# Side-chain edits in a nanobody against UPF0102 protein SAMN02745196_00321

The site on UPF0102 protein SAMN02745196_00321 mixes hydrophobic and charged side chains across strands, helices and loops. A binder has to cover the greasy patches without stripping nearby charges of water and leaving them unpaired. Nothing was tested at the bench: all structures and binding effects here were computed.

Target sequence: MKCFNKSIGSYGEDLAENYLRNLGYIILDKNFRCNLGEIDLVCKYKDIICFIEVKSRFSNNFGYPCESIGIAKQNQLIRLSKYYITKFNLRNFNCRFDALEVSFDMNYSTPIINFIQDAFRLY

Starting nanobody: QVQLVQSGGGLVQAGGSLRLSCAASVRLSDILAMGWYRQAPGKQRELVADIGRYGSASYADSGKGRFTISRDNAKNTVYLQMNRLKPEDTAVYYCHAIFGGALGGEAWGQGTQVTVSS

The predicted pose of the binder on its target:
């Protein structure tokens, strides 16, 4: 019984990782932290570096994942991504910002994943 | 400075197999991702396959189902097994790695020729 004390967020991140692996994503980093904040997942998909925000929610009805990442969070992720790219010297890669929502339902064992590629752009 | 030393490659008939190796001068656990790119004469360098530090792997469509990437942490080595080779697979193959920490960045191996004759 190794993972009974995991939070729903931590379990959601495990599910997100498995989902992305099945789509051919390479996990580069998990929960990368620095003075600017935290990035939930950093992945590589072909020649693209993907900075992925993972959200877990618990709901008895599945709402729409239409909520975009807010401007303040977008700006934080942009600063974090520039720091990451500089730290790992990844300037030759295009980057992308993605959102992945894991929705848990009390009555079902199978969560629903909504993966939004290119949720906002770095311009 | 991180060094990538390639081995394998050479001349093989169509339908044959080759195994490429890439040994790193640092532990694979310190490398975010490793893999192979290839470049045929007059073509741009293209991704063939890569594998992350947590074991996730991906393949370009051109080699999917024929190529397998794997890693051996004890030997600090990543392998590309290439089966059912075609003349179109003829290229120079380059090992590639992405690092973290003070050594951050990309490193490339020296390149090895793979030639597939019919």
């Amino acid at each position: 019984m190794k993972c009974f004390n995991k939070s729903i967020g931590s379990y959601g991140e495990d599910l997100a990782e498995n989902y992305l692996r099945n789509l051919g994503y390479i996990i580069l980093d998990k929960n990368f932290r620095c003075n600017l904040g935290e990035i939930d997942l950093v992945c590589k998909y072909k020649d693209i570096i993907c900075f992925i925000e993972v959200k877990s929610r618990f709901s008895n009805n599945f709402g729409y994942p239409c909520e975009s990442i807010g401007i303040a969070k977008q700006n934080q992720l942009i600063r974090l991504s520039k720091y990451y790219i500089t730290k790992f010297n990844l300037r030759n890669f295009n980057c992308r910002f993605d959102a992945l929502e894991v929705s848990f339902d009390m009555n079902y064992s199978t969560p629903i994943i909504n993966f939004i590629q290119d949720a906002f752009r770095l311009y | 400075q991180v060094q990538l030393v390639q081995s394998g490659g050479g001349l093989v008939q169509a339908g044959g197999s080759l195994r490429l190796s890439c040994a790193a001068s640092v532990r694979l656990s310190d490398i975010l991702a490793m893999g192979w790119y290839r470049q045929a004469p007059g073509k741009q360098r293209e991704l063939v396959a890569d594998i992350g530090r947590y074991g996730s792997a991906s393949y370009a469509d051109s080699g999917k189902g024929r190529f397998t990437i794997s890693r051996d942490n004890a030997k600090n080595t990543v392998y590309l097994q290439m089966n059912r080779l075609k003349p179109e697979d003829t290229a120079v193959y380059y090992c590639h790695a992405i690092f973290g920490g003070a050594l951050g960045g990309e490193a490339w191996g020296q390149g090895t020729q793979v030639t597939v004759s019919s």

Numbering is sequential along each chain rather than by an antibody scheme, and residues belong to the nanobody unless marked as the target's. Each design was built on the current lead, initially the starting nanobody, and compared with it.

## G to T at position 52, S to Y at position 56

In CDR2, G52 grazed target I26 and I27, while S56 lay against target R21 and hydrogen-bonded to the target I27 backbone. The design scored below the lead. It had no reliable pose; either larger side chain may have crowded the target strand.

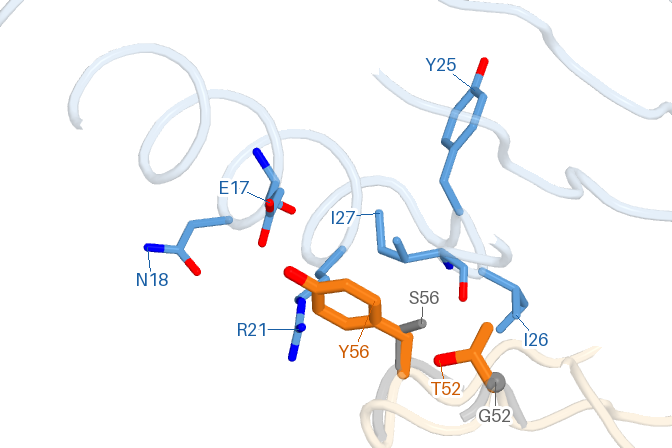
G to T at position 52 and S to Y at position 56, laid onto the earlier pose near target R21, I26 and I27, with old side chains gray, new ones orange and target residues blue. Dashes in these pictures mark polar contacts in a single prediction; only those that persist from model to model count as bonds in the text.

## Y to F at position 54

Y54 of CDR2 covered target residues I27 through K30 and made a backbone hydrogen bond with target R21. Predicted affinity held steady, and the edit was set aside. F54 kept the packing without that bond, suggesting that the hydroxyl was dispensable.

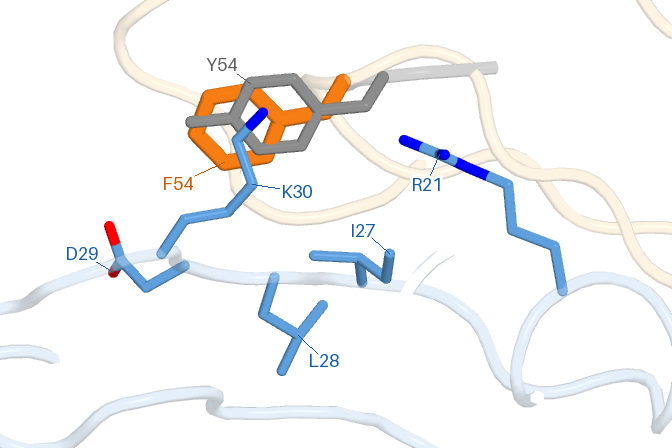
Y to F at position 54, beside target R21 and I27 through K30.

## S to E at position 56

S56 touched target R21 and bonded to the target I27 backbone. The glutamate design scored level with the lead and was not kept. E56 only brushed those residues, forming no salt bridge, and I98 lost its packing on target F93. Opposite charges in proximity had not guaranteed pairing.

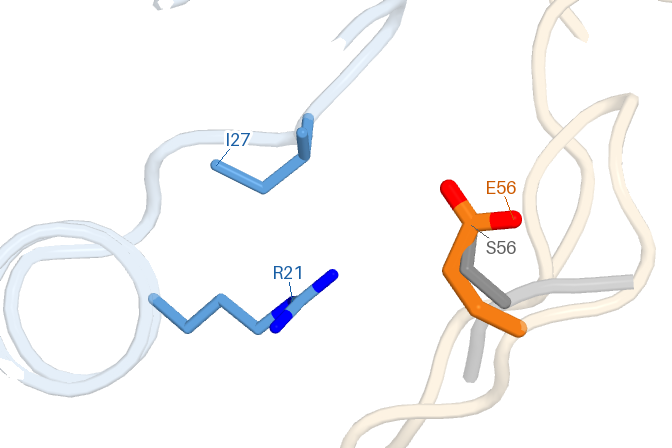
S to E at position 56 near target R21 and I27, with the old binder laid onto the new pose.

## Y to F at position 54, S to D at position 56

Both Y54 and S56 contacted target R21 and I27. With the two replaced, the design was predicted to bind better and became the lead. D56 kept the hydrogen bond to target I27 and added a salt bridge to target R21. F54 packed on target I27 and K30, and S58 gained a bond to the target G24 backbone. Since F54 alone had been neutral, the short aspartate probably helped, although it was never tried singly.

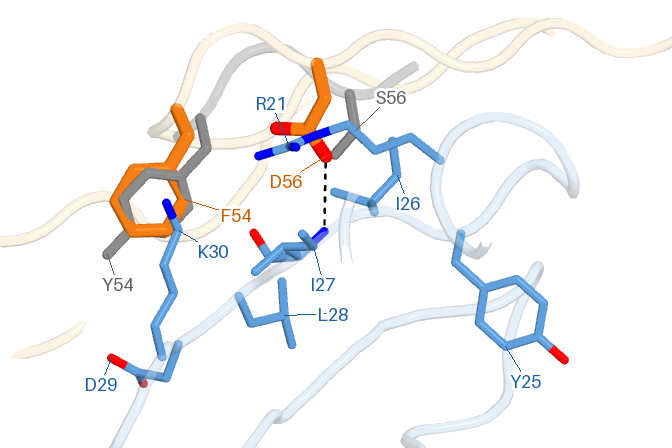
Y to F at position 54 and S to D at position 56, with target R21, I27 and K30.

## F to V at position 99, G to S at position 100

F99 and G100, in CDR3, each grazed target F88. The score was essentially unchanged, so the lead stayed. V99 remained peripheral, and S100 packed on target F88 to no evident benefit.

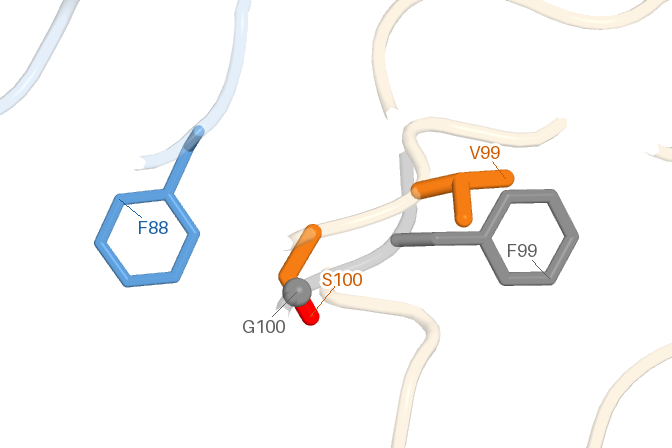
F to V at position 99 and G to S at position 100, beside target F88.

## F to K at position 54, G to L at position 104

F54 rested on target I27 and K30; G104 of CDR3 skimmed target F88 and N89. Predicted affinity fell. The nanobody took a different pose, with K54 just reaching target D29 through N31 and L104 brushing target N92. Lost ring packing or repulsion from target K30 could explain this, as could the added bulk in CDR3.

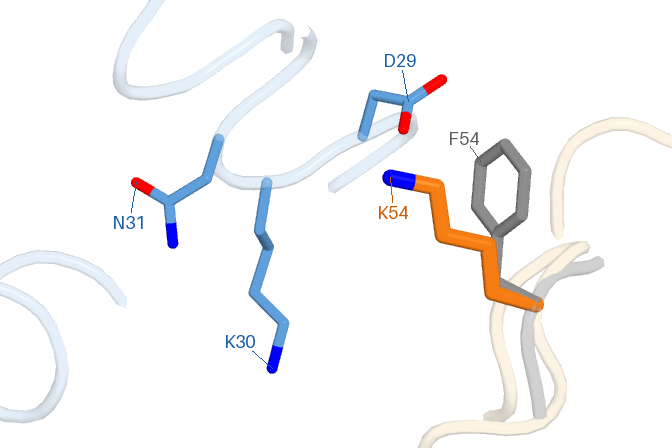
F to K at position 54 near target D29, K30 and N31, with the old binder laid onto the new pose.

## G to S at position 100

G100, in slight contact with target F88, was now edited alone. This design was inferior by the score and lacked a dependable pose. The contacts did not explain why serine had been tolerated alongside V99.

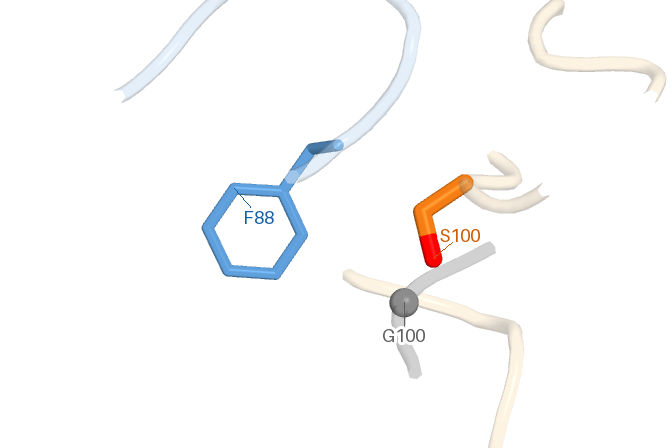
G to S at position 100, beside target F88.

## I to W at position 98, G to I at position 105

In CDR3, I98 packed on target K44 and F93, and G105 shared a backbone hydrogen bond with target F88. The pair of edits was predicted to destabilize the complex severely. No convincing pose emerged. Tryptophan may have overfilled its space, or branched isoleucine may have disfavored a bend that glycine allowed.

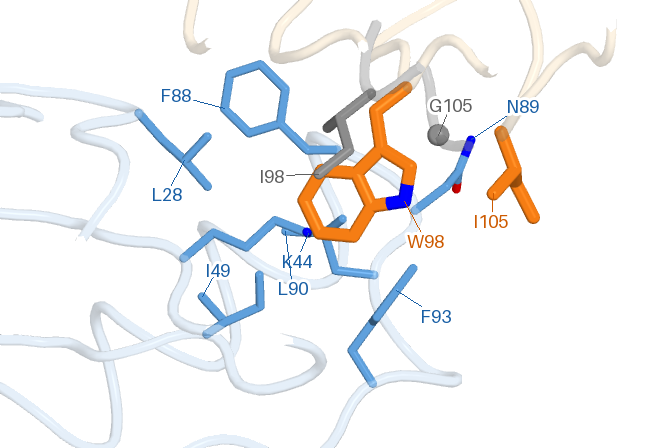
I to W at position 98 and G to I at position 105, near target K44, F88 and F93.

## F to V at position 99

F99 had only a glancing contact with target F88. Replacing it alone left predicted affinity about the same, and the lead was retained. V99 was equally marginal, so the ring apparently contributed little.

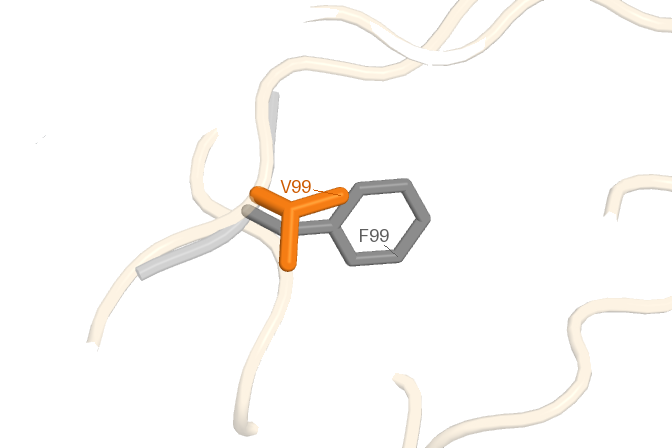
Close-up of F to V at position 99.

## I to T at position 51, I to P at position 98

I51 of CDR2 skimmed target I26, whereas I98 lay against target K44 and F93. The design scored far below the lead. Its placement was uncertain. Proline removes a backbone NH and may have distorted CDR3, while threonine may have weakened the nanobody's own hydrophobic packing.

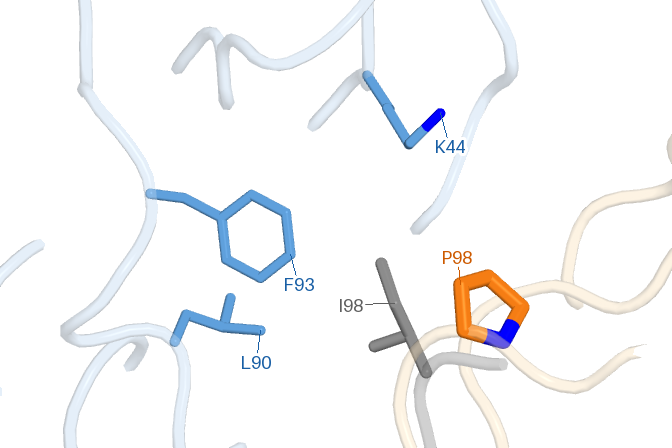
I to P at position 98, near target K44, L90 and F93.

## D to F at position 30, R to V at position 53

D30 of CDR1 had no lasting target contact. R53 of CDR2 formed a salt bridge with target D29 and a hydrogen bond to the target L28 backbone. Predicted affinity dropped sharply, and no pose could be trusted. Valine's side chain can make neither interaction, a plausible cause, though F30 could also have contributed.

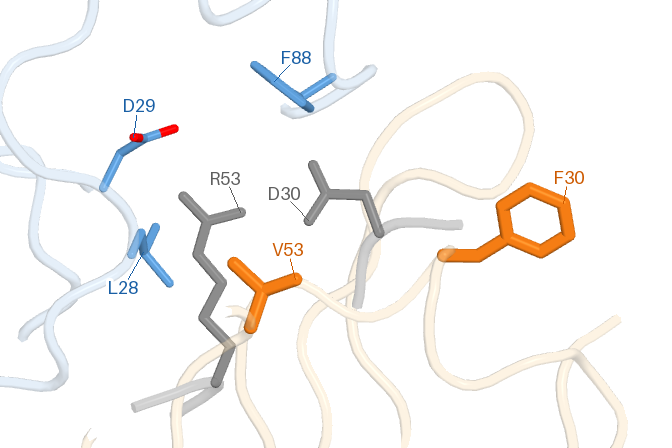
D to F at position 30 and R to V at position 53, with target L28, D29 and F88.

## A to L at position 33

A33 of CDR1 scarcely reached target I26 and L28. The leucine design was predicted to bind far better and took over as lead. L33 packed on target I26, L28 and K44, probably filling a hydrophobic gap that a methyl group had left open. L32, D56 and I98 gained packing on target L28, I27 and L90, respectively, while D50 lost its packing on target I26 and S58 its contacts with target G24.

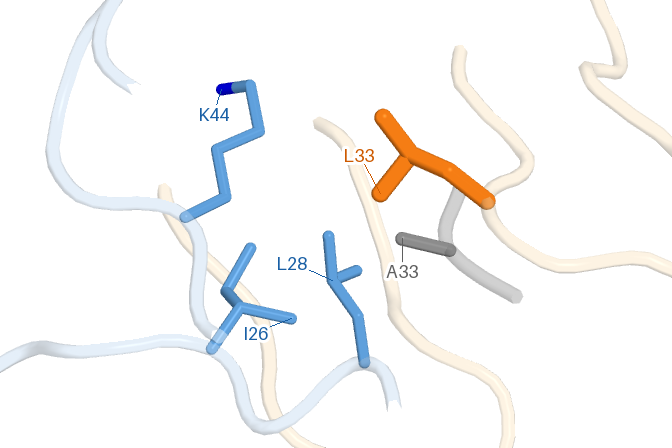
A to L at position 33, with target I26, L28 and K44.

## S to L at position 58, G to R at position 100

S58 of CDR2 sat against target I26, and G100 lightly touched target K87 and F88. The result was greatly inferior by the score. With no credible pose, the cause remained open: leucine may have been too large, or arginine repelled by target K87.

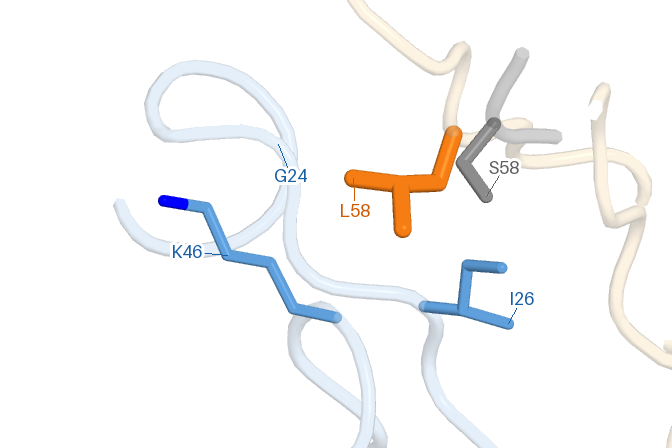
S to L at position 58, near target G24, I26 and K46.

## D to N at position 56, G to S at position 105

D56 paired with target R21, bonded to the target I27 backbone and packed on target I26; G105 grazed target F88 and N89. The design was predicted to bind worse. N56 lost the salt bridge but bonded to the backbones of target Y25 and I27, and S105 bonded to target N89. The extra hydrogen bonds perhaps failed to repay the lost charge or glycine flexibility.

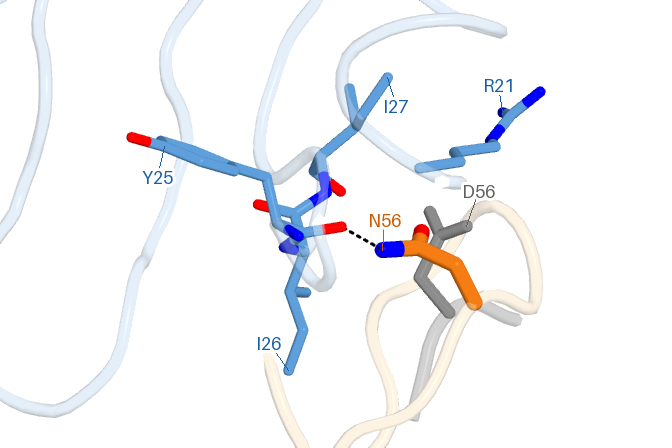
D to N at position 56, with target R21, Y25, I26 and I27.

## D to S at position 56, G to D at position 100

D56 held its salt bridge to target R21, while G100 was barely in reach of target K87 and F88. Predicted affinity rose, making this the current lead. The restored S56 gave up the bridge but kept the bond to target I27, and D100 packed on target K87 and formed a salt bridge with it. D50 regained packing on target I26, and F54 made a backbone hydrogen bond with target R21. The new ion pair may have outweighed the old, but neither edit was isolated.

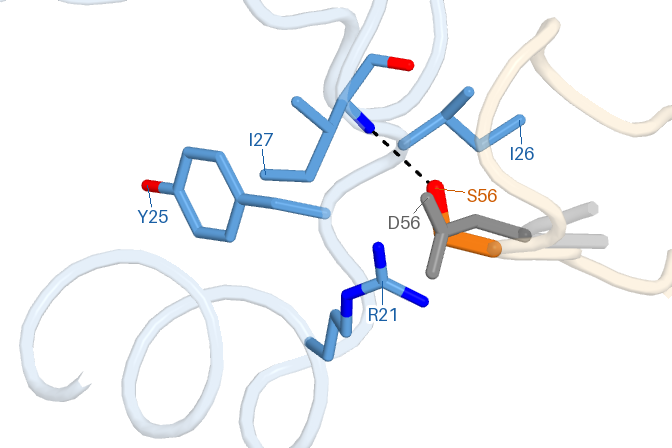
D to S at position 56, with target R21, Y25, I26 and I27.

## F to D at position 54, G to D at position 105

F54 covered target I27 through K30 and bonded to target R21, and G105 brushed target F88. The design was predicted to bind much worse. In an altered pose, D54 had no steady contact and D105 hydrogen-bonded to target N35. Trading a ring for a carboxylate near target D29 was plausibly costly, though D105 may have shared responsibility.

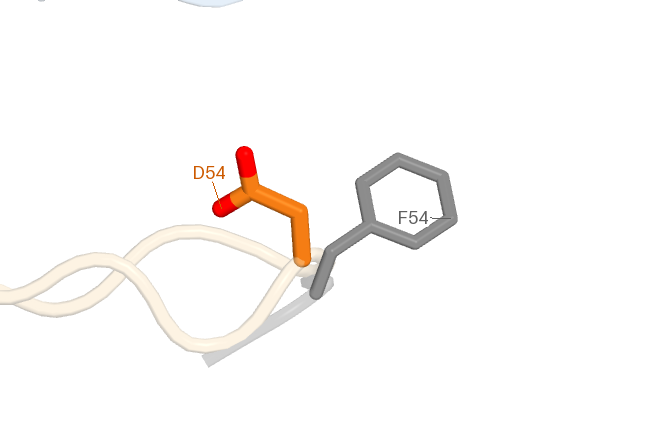
F to D at position 54, with the old binder laid onto the new pose.

## The retained edits and what the target wants

The best design carried A to L at position 33, Y to F at position 54 and G to D at position 100. It scored far above the start, with a confidently modelled interface.

Final nanobody: QVQLVQSGGGLVQAGGSLRLSCAASVRLSDILLMGWYRQAPGKQRELVADIGRFGSASYADSGKGRFTISRDNAKNTVYLQMNRLKPEDTAVYYCHAIFDGALGGEAWGQGTQVTVSS

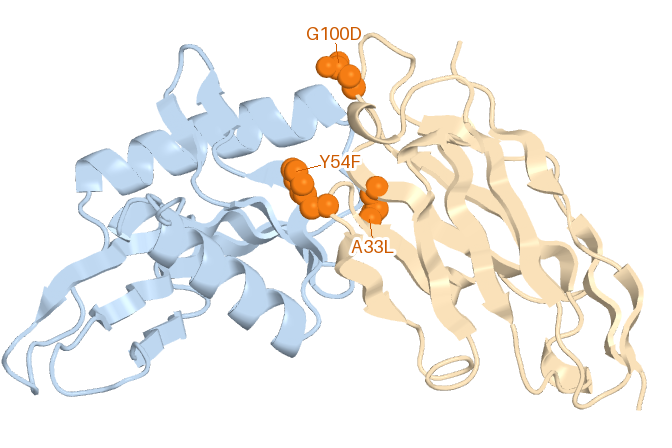
The final complex, with the target pale blue, the binder pale orange and side chains that differ from the start as orange spheres.

The predictions favored a hydrophobic center, most clearly leucine at position 33 against target I26, L28 and K44. Around it, L32 packed on target L28, Y84, F88 and L90, and I98 on target L90 and F93. Position 54 suited an aromatic ring, F or Y, and position 56 a short S or D that bonded to the target I27 backbone. Complementary charges completed the modelled interface: D50 with target K44, R53 with target D29 and D100 with target K87.

The predictions disfavored designs with a charge at position 54, loss of R53 or I98, bulky residues at 56 or 58, arginine at 100, or replacement of G52, G104 or G105. Those warnings all came from paired edits, so they remain tentative for any single position.